Target: PTS EIIA type-2 domain-containing protein, MIWEKLKVFEKHLPPSRKEALKVILEKIDKEGELEEFLEKEHLFSPSIGKGILLYKKKGGDGILIGTCEKVFDYEPFDTVPPKILVVLFLPDEEKTYISTLSRLFHLMNQSSVREGIMEAKSLEELRQIIKKEEEELFRE
Starting binder, a minibinder: MKKLTKSQKKAIDRILKKFEEQLEEAIKSGDEKKLEELIDDIFWDVYKKLSQNVFVSSEPVLKEFKKKLKKILKKLKKKLK

Predicted starting complex, target first:
């Protein structure tokens, strides 16, 4: 379940996406991986639309979410200013990483989820919001 | 949930064609980890583009992606001989 994988929730990230990535990665002692995420950016856009930048890497199993009161410094393809940053560490097993990516993407497509991310004030509050939305979206 | 439409299948073809040069470079390098990571990133690009406005189950997308990818990899490996 996506809500169980939420490890970090960091509000008030700086609008520089490089600094925002550094800040959020520092929460799990992975700031040394910053350049690897940035290197892929020119070939595979981090924008998934609807105000979200998503970076992913194999190796681990956890989700970090952060928000910016301003706008991150990336030009999105759908012109919706990016205010949500997602960093995703995935296990190597194909079936698991595919299902994790697809569930996360469909959750983020829900406006109630995006609004909940912007409004939530703690990791536990966000986990409960995501839990409710995930249960409703993938019911049956 | 639904089977992929012809338009969705053609979109997968178009995206795979876009990355053929990167796939060829990865094959030439002999770095299997680099090739695997590239394939995963391409699949994500496919899935995100197909799912932007409508729910699409990952299973039929992955199946079609692997089918088309296999043909392209065979073509590229033959070209490099």
């Amino acid at each position: 379940m996506i809500w169980e994988k939420l490890k970090v929730f960091e509000k008030h990230l700086p609008p520089s996406r490089k600094e925002a990535l550094k800040v959020i990665l520092e929460k799990i002692d992975k700031e040394g991986e910053l350049e690897e995420f940035l290197e892929k950016e020119h070939l595979f856009s981090p924008s998934i639309g609807k105000g979200i930048l998503l970076y992913k890497k194999k190796g681990g199993d956890g989700i970090l979410i952060g928000t910016c009161e301003k706008v991150f410094d990336y030009e999105p393809f759908d012109t919706v200013p990016p205010k949500i940053l997602v960093v995703l560490f995935l296990p190597d097993e194909e079936k698991t990483y595919i299902s994790t990516l697809s569930r996360l993407f469909h959750l983020m497509n829900q406006s109630s989820v995006r609004e909940g991310i912007m409004e939530a004030k703690s990791l536990e509050e966000l986990r409960q919001i995501i839990k409710k939305e995930e249960e409703e979206l993938f019911r049956e | 949930m639904k089977k992929l439409t012809k338009s969705q299948k053609k979109a997968i073809d178009r995206i795979l064609k876009k990355f053929e040069e990167q796939l060829e470079e990865a094959i030439k390098s002999g770095d299997e980890k680099k090739l695997e990571e590239l394939i995963d990133d391409i699949f994500w690009d496919v899935y995100k583009k197909l799912s932007q406005n409508v729910f699409v189950s990952s299973e039929p997308v992955l199946k079609e992606f692997k089918k088309k990818l296999k043909k392209i990899l065979k073509k590229l490996k033959k070209k490099l001989k």

Every structure and every binding outcome below is computed, the outcomes being estimated from predicted interfaces; nothing here has been measured in the lab.

### Round 1: Val56Phe

Val56 sits in the binder's loop between helix 2 and helix 3. In the starting model it makes only marginal contact with the target's His106. The replacement puts a large aromatic ring where a small aliphatic side chain was.

Predicted affinity holds steady, so Val56 stays in the working design. Phe56 also makes only slight contact with His106. The likely reason is simple: the added bulk finds no new target surface to cover.

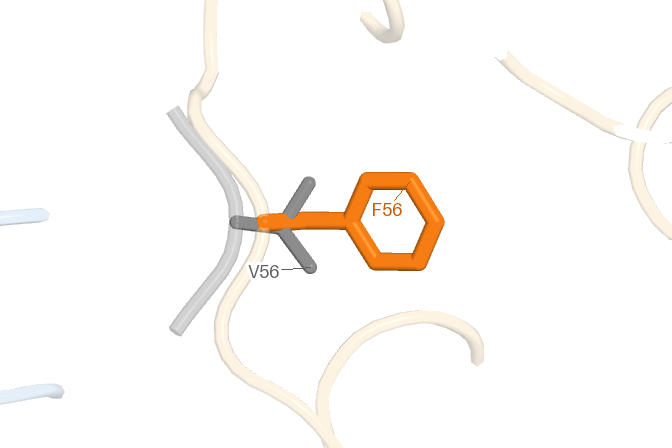
Close-up of Val56Phe, old side chain gray and new one orange; target residues are blue in these views, but none is close enough to be drawn here. Dashes in these pictures mark polar contacts in a single prediction; only those that persist from model to model count as bonds in the text.

### Round 2: Lys48Arg

Lys48 is on helix 2 of the binder. Its side chain hydrogen-bonds to the target's backbone at Ser45 and Ser47, and it also lies against Ile48 and Phe105. Arginine keeps the positive charge on a larger head group.

There is no real change in predicted affinity, and Lys48 is kept. Arg48 still bonds to the backbone of Ser47 and touches Phe105, but loses Ser45 and Ile48. Probably the shared positive charge and hydrogen-bonding ability matter more here than the exact shape.

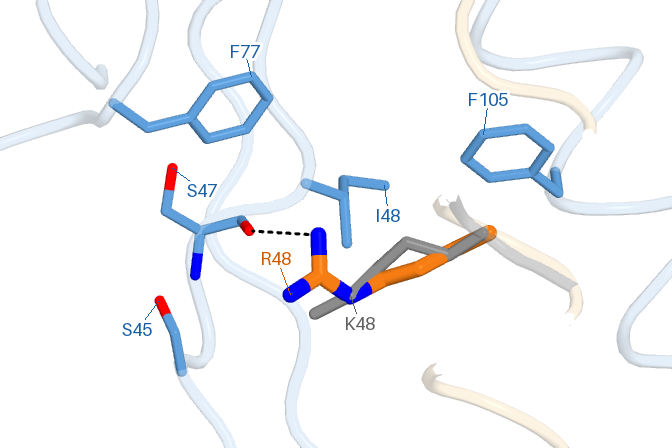
Close-up of Lys48Arg with the target's Ser45, Ser47, Ile48, Phe77 and Phe105.

### Round 3: Gln52Tyr

Gln52 is in the loop just after helix 2. Its backbone hydrogen-bonds to the target's Lys50, and its side chain rests on Phe77. The replacement exchanges a polar amide for an aromatic ring with a hydroxyl.

Predicted affinity rises, and Tyr52 joins the working design. The backbone bond to Lys50 remains, as does the contact with Phe77. Tyr52 also reaches Lys50 and Asp78, with a hydrogen bond to Asp78. A plausible reading is that tyrosine suits this mixed patch because it offers an aromatic face to Phe77 and a polar group to Asp78.

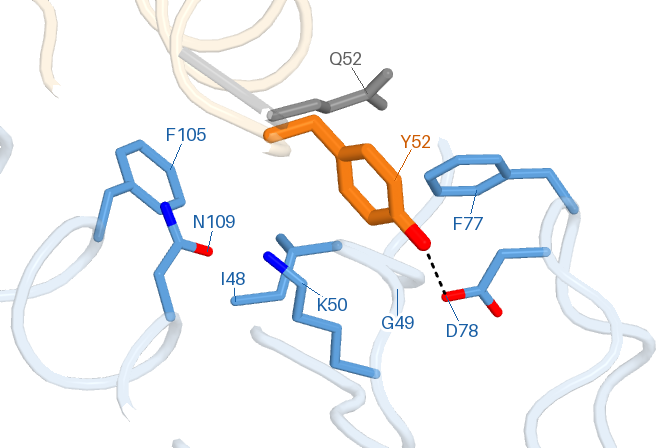
Close-up of Gln52Tyr with target residues including Lys50, Phe77 and Asp78.

### Round 4: Trp44Ala

Trp44, on helix 2, is one of the binder's largest contact residues. It touches the target's Leu54, Lys56, Leu101 and Phe105. Alanine removes nearly all of that side chain.

Predicted affinity rises again, and Ala44 is carried forward alongside Tyr52. Ala44 itself touches only Lys56. Nearby, Ser51 now meets His106, while Tyr47 loses its hydrogen bond to His106 and Tyr52 loses its backbone bond to Lys50. The contact list does not explain the gain, since more is lost than won. Relief of crowding around the bulky tryptophan is possible, but unproven.

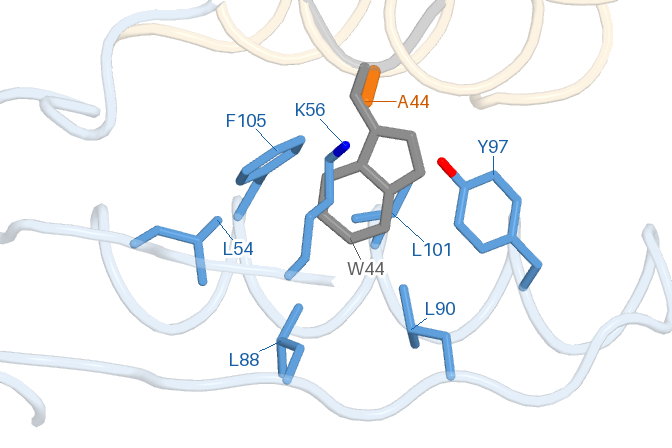
Close-up of Trp44Ala with target residues including Leu54, Lys56, Leu101 and Phe105.

### Round 5: Val56Phe

The Round 1 replacement is tried again, now with Tyr52 and Ala44 in place. In this model, the backbone of Val56 hydrogen-bonds to the target's His106.

This time predicted affinity falls, and Val56 stays. The backbone bond survives with Phe56, but Ser51 loses its contact with His106. The larger ring may disturb the neighboring loop, although one lost contact is thin evidence. The same replacement was neutral in the earlier design, so its effect seems to depend on the surroundings.

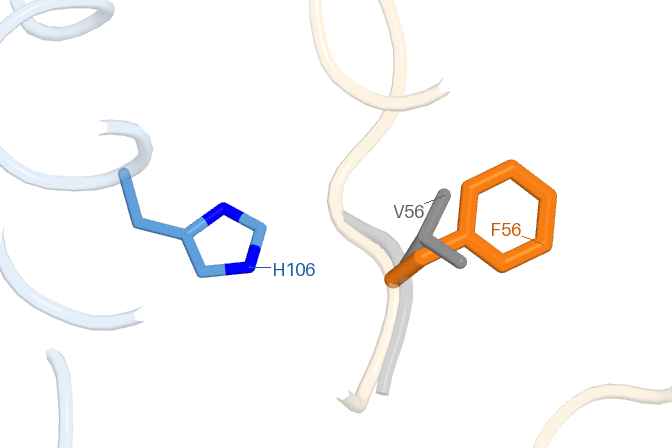
Close-up of Val56Phe in the updated design, with the target's His106.

### Round 6: Tyr47Trp

Tyr47 is on helix 2, facing the target's Leu101, Ser102 and Phe105, with a hydrogen bond to Ser102. Tryptophan is also aromatic, but bulkier.

Predicted affinity falls, so Tyr47 remains. Trp47 keeps all three neighbors, adds His106 and hydrogen-bonds to the backbone of Leu101. Elsewhere, Phe43 gains Leu101 and Tyr52 regains its backbone bond to Lys50, while Ser51 loses His106. On paper that is a richer set of contacts, so the list does not account for the drop; the extra size may simply fit poorly.

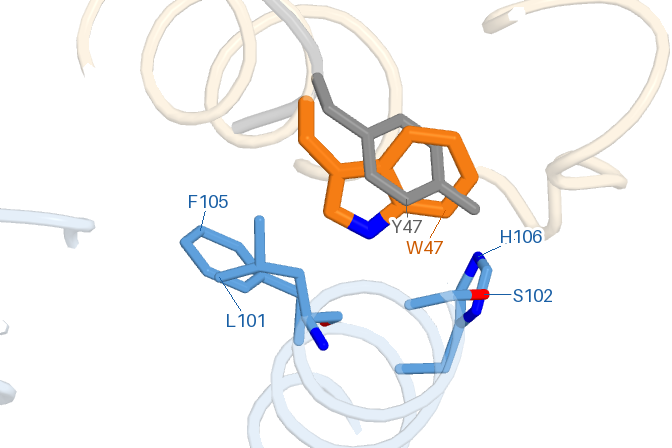
Close-up of Tyr47Trp with the target's Leu101, Ser102, Phe105 and His106.

### Round 7: Tyr47Leu

The same position now takes leucine, which is smaller, greasy and unable to hydrogen-bond through its side chain. Tyr47 starts from the same contacts with Leu101, Ser102 and Phe105.

Predicted affinity barely moves, and the working design keeps tyrosine. Leu47 touches only Phe105, and the bond to Ser102 is gone. That suggests the bond contributes little in this model, and that an uncharged side chain of modest size is enough.

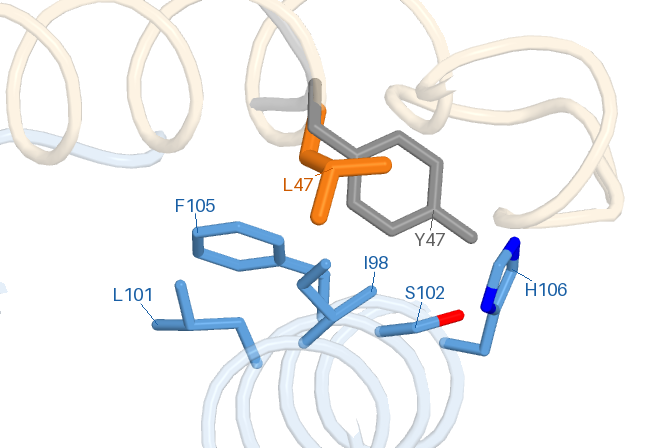
Close-up of Tyr47Leu with target residues including Leu101, Ser102 and Phe105.

### Round 8: Gln22Asn

Gln22 is on helix 1, at the edge of the interface, where it lies against the target's Leu43. Asparagine carries the same amide on a shorter side chain.

The prediction is essentially level, and Gln22 stays. Asn22 only grazes Leu43. A polar amide probably gains little from a greasy leucine, so shortening it costs little.

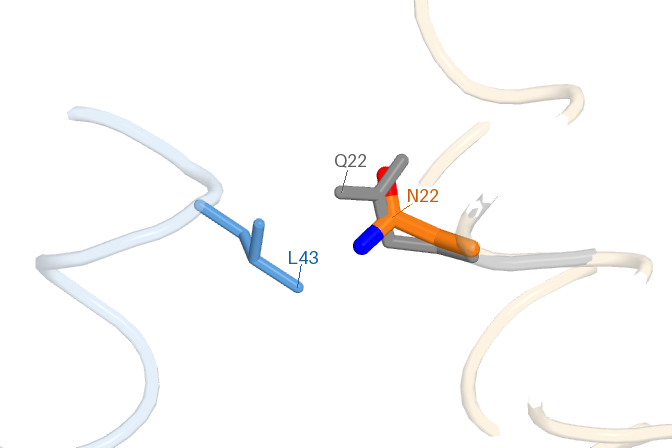
Close-up of Gln22Asn with the target's Leu43.

### Round 9: Glu37Asp

Glu37 is on helix 2 and has no lasting contact with the target. Aspartate keeps the negative charge but is shorter.

Predicted affinity is unchanged, and glutamate is retained. Asp37 comes only marginally near the target's Lys58. With the charge conserved and almost no contact on either side of the exchange, there is little here to shift the prediction.

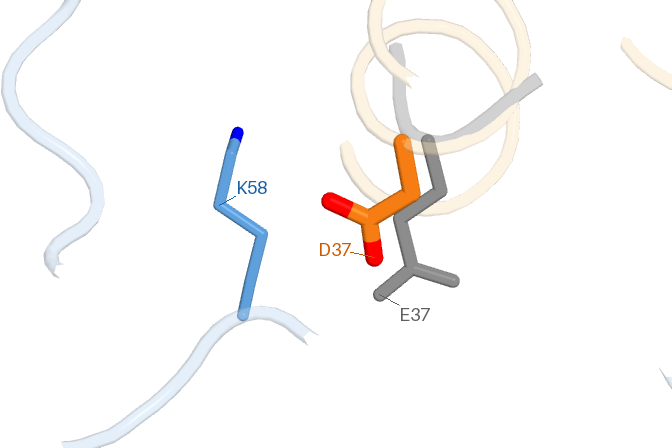
Close-up of Glu37Asp with the target's Lys58.

### Round 10: Asp41Tyr

Asp41, on helix 2, forms salt bridges with the target's Lys40 and Lys56 and also touches Phe44. Tyrosine trades the negative charge for a large aromatic ring.

Predicted affinity falls, and Asp41 is kept. Tyr41 contacts Lys40, Phe44 and Lys56, and bonds to the backbone of Lys56, but both salt bridges are gone. Other contacts shift too: Tyr47 gains His106, Tyr52 regains its backbone bond to Lys50, and Asn53 loses its bond to Lys50. The likeliest cost is the missing negative charge between two lysines.

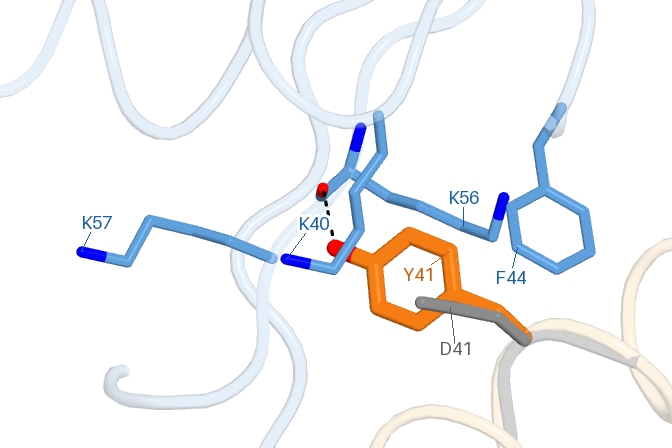
Close-up of Asp41Tyr with the target's Lys40, Phe44, Lys56 and Lys57.

### Round 11: Lys48Asp

Lys48 still bonds to the target's backbone at Ser45 and Ser47 and touches Ile48 and Phe105. Aspartate reverses the charge and shortens the side chain.

Predicted affinity falls sharply, and the lysine stays. Asp48 keeps Ile48 and Phe105 but loses both backbone bonds. Asp41 also loses its salt bridge with Lys56, and Ser51 its contact with His106. Arginine, which keeps the positive charge, was neutral here in Round 2, so the loss of that charge and its hydrogen bonds is a reasonable suspect.

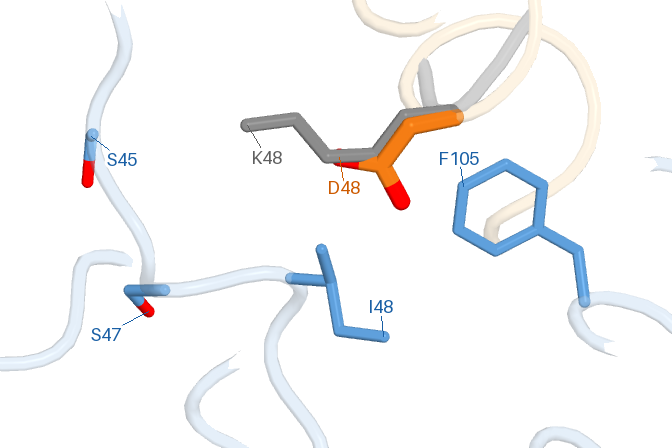
Close-up of Lys48Asp with the target's Ser45, Ser47, Ile48 and Phe105.

### Round 12: Ile42Val

Ile42, on helix 2, rests against the target's Phe44. Valine is the same kind of side chain, slightly smaller.

Predicted affinity stays where it was, and isoleucine remains. Val42 keeps the contact with Phe44. Both residues are aliphatic, which probably explains why the exchange goes unnoticed.

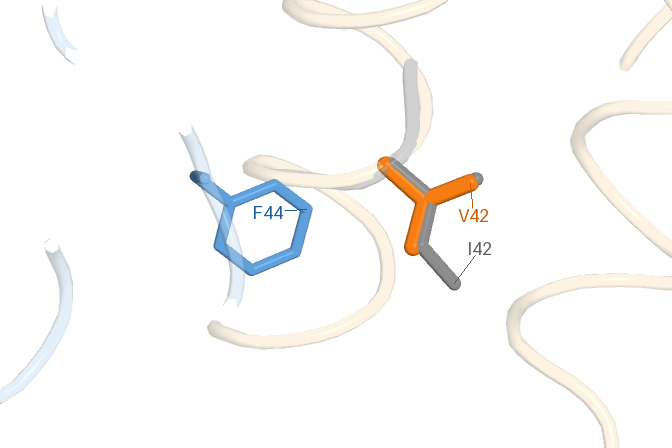
Close-up of Ile42Val with the target's Phe44.

### Round 13: Asp41Ser

Asp41 is tested again, this time with a small, neutral, polar residue. The contacts at stake are the salt bridges to Lys40 and Lys56 and the contact with Phe44.

Predicted affinity falls, and aspartate holds its place. Ser41 touches only Phe44. Serine is small and tyrosine large, yet both lose the salt bridges and both do worse, which points to charge rather than size.

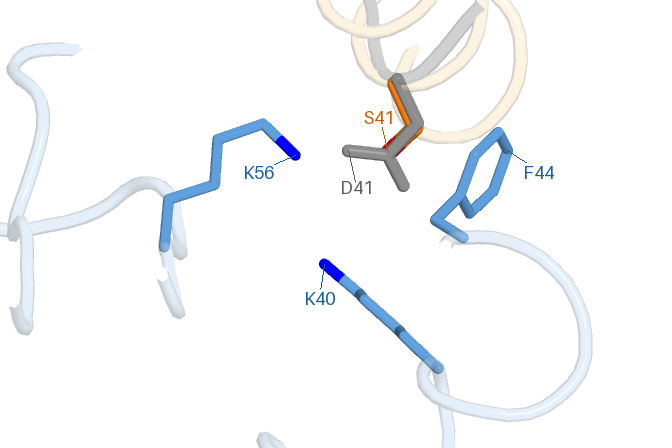
Close-up of Asp41Ser with the target's Lys40, Phe44 and Lys56.

### Round 14: Asp45Phe

Asp45, also on helix 2, lies against the target's Phe44. The replacement swaps a charged side chain for an aromatic one.

The outcome is a draw, and Asp45 stays. Phe45 still meets Phe44. Around it, Tyr52 regains its backbone bond to Lys50, while Asp41 loses contact with Lys40 (though not its salt bridge), Lys48 its bond to Ser45 and Asn53 its bond to Lys50. Any benefit from pairing two aromatic rings may be offset by these small losses.

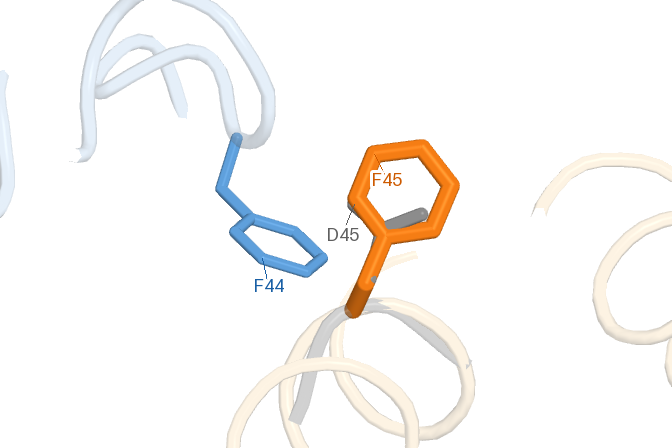
Close-up of Asp45Phe with the target's Phe44.

### Round 15: Phe19Asp

Phe19 is on helix 1 and contacts the target's Phe44. Aspartate replaces that greasy ring with a small charged group.

Predicted affinity is flat, and phenylalanine is kept. Asp19 hardly meets Phe44. Tyr52 gains Gly49 and its backbone bond to Lys50, while Asp41 loses contact with Lys40 and Asn53 its bond to Lys50. Since a greasy contact is nearly erased at no predicted cost, Phe19 probably contributes little.

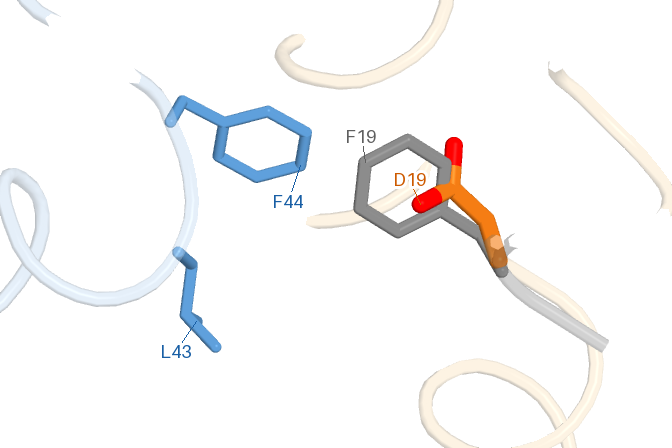
Close-up of Phe19Asp with the target's Leu43 and Phe44.

### Round 16: Tyr47Arg

Position 47 now receives a long, positively charged side chain in place of the tyrosine that meets Leu101, Ser102 and Phe105.

Predicted affinity falls steeply, and Tyr47 stays. The modelling does not settle on a reliable binding arrangement, so no new contacts can be read. Leucine was tolerated here, so losing the tyrosine hydroxyl is unlikely to be the cause; a charge set against Leu101 and Phe105 is a better candidate.

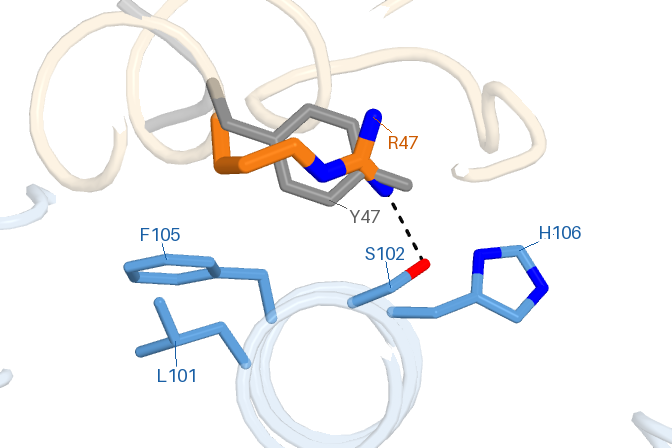
Close-up of Tyr47Arg with the target's Leu101, Ser102, Phe105 and His106.

### Round 17: Val56Ser

Val56 again offers its backbone bond to the target's His106. Serine is smaller and polar.

Predicted affinity drops by a wide margin, and valine is retained. Ser56 only brushes His106, without the backbone bond. Ser51 loses both its contact with His106 and its backbone bond to Asn109, and Asn53 loses Lys50. The loop appears to shift away from the target, perhaps because serine lacks valine's greasy bulk.

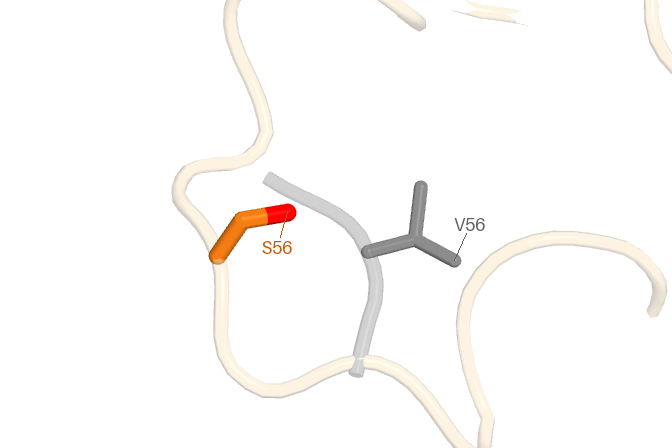
Close-up of Val56Ser, the old binder laid onto the new pose; no target residue is close enough to be drawn.

### Round 18: Tyr52Asp

Tyr52 contacts the target's Lys50, Phe77 and Asp78, with a hydrogen bond to Asp78. Aspartate is smaller and negatively charged.

Predicted affinity falls, and Tyr52 remains. Asp52 forms a salt bridge with Lys50 but gives up Phe77 and Asp78, and Asp41 loses contact with Lys40. One new salt bridge does not seem to replace the aromatic contact, and a second acid near Asp78 is unlikely to help.

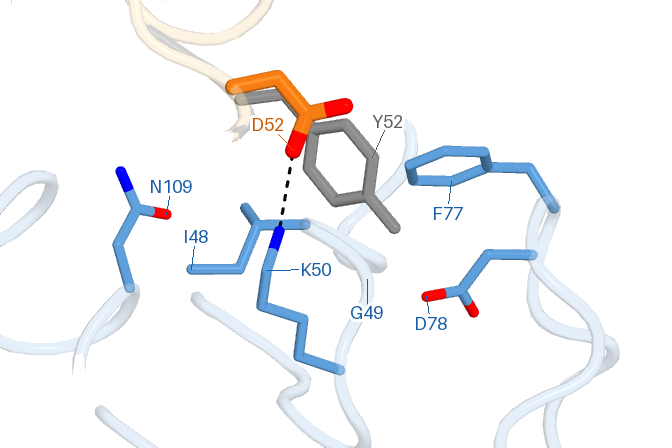
Close-up of Tyr52Asp with target residues including Lys50, Phe77 and Asp78.

### Where the design ends up

The best design carries two replacements, Trp44Ala/Gln52Tyr, and its predicted affinity is far above that of the starting binder.

Final design: MKKLTKSQKKAIDRILKKFEEQLEEAIKSGDEKKLEELIDDIFADVYKKLSYNVFVSSEPVLKEFKKKLKKILKKLKKKLK

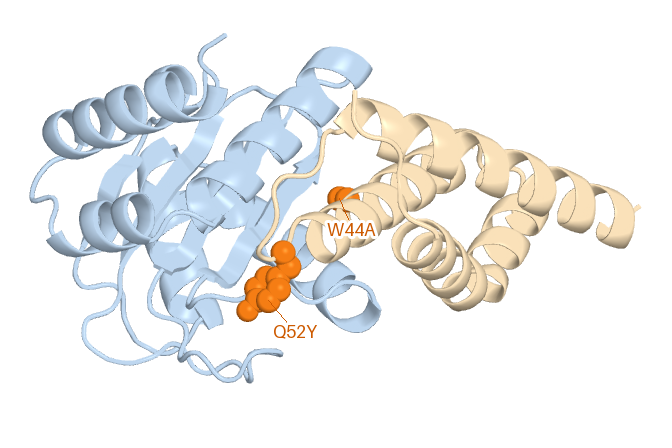
The whole final complex, target pale blue and binder pale orange, with the side chains that differ from the start shown as orange spheres.

### What this target wants from a binder

The predictions favor a binder whose helix 2 and following loop carry the interface. Position 41 calls for an acid between the target's Lys40 and Lys56; neither tyrosine nor serine makes up for it. Position 48 calls for a base that can bond to the backbone around Ser45 and Ser47. Lysine and arginine look equivalent, though arginine was tried only in the starting design, and aspartate is to be avoided.

Position 52 favors tyrosine, which meets Phe77 and Asp78 together. Position 47 accepts tyrosine or leucine beside Leu101 and Phe105, but not tryptophan and especially not arginine. At position 44, alanine beats tryptophan for reasons the contacts leave open. Position 56 is best left as valine: serine is very costly, and phenylalanine ranges from neutral to harmful depending on the design around it.

Positions 19, 22, 37, 42 and 45 tolerate the replacements tried, so they offer freedom rather than gains. The salt bridges from Asp40 to Lys58 and from Lys66 to Glu94 look sensible, but were never tested.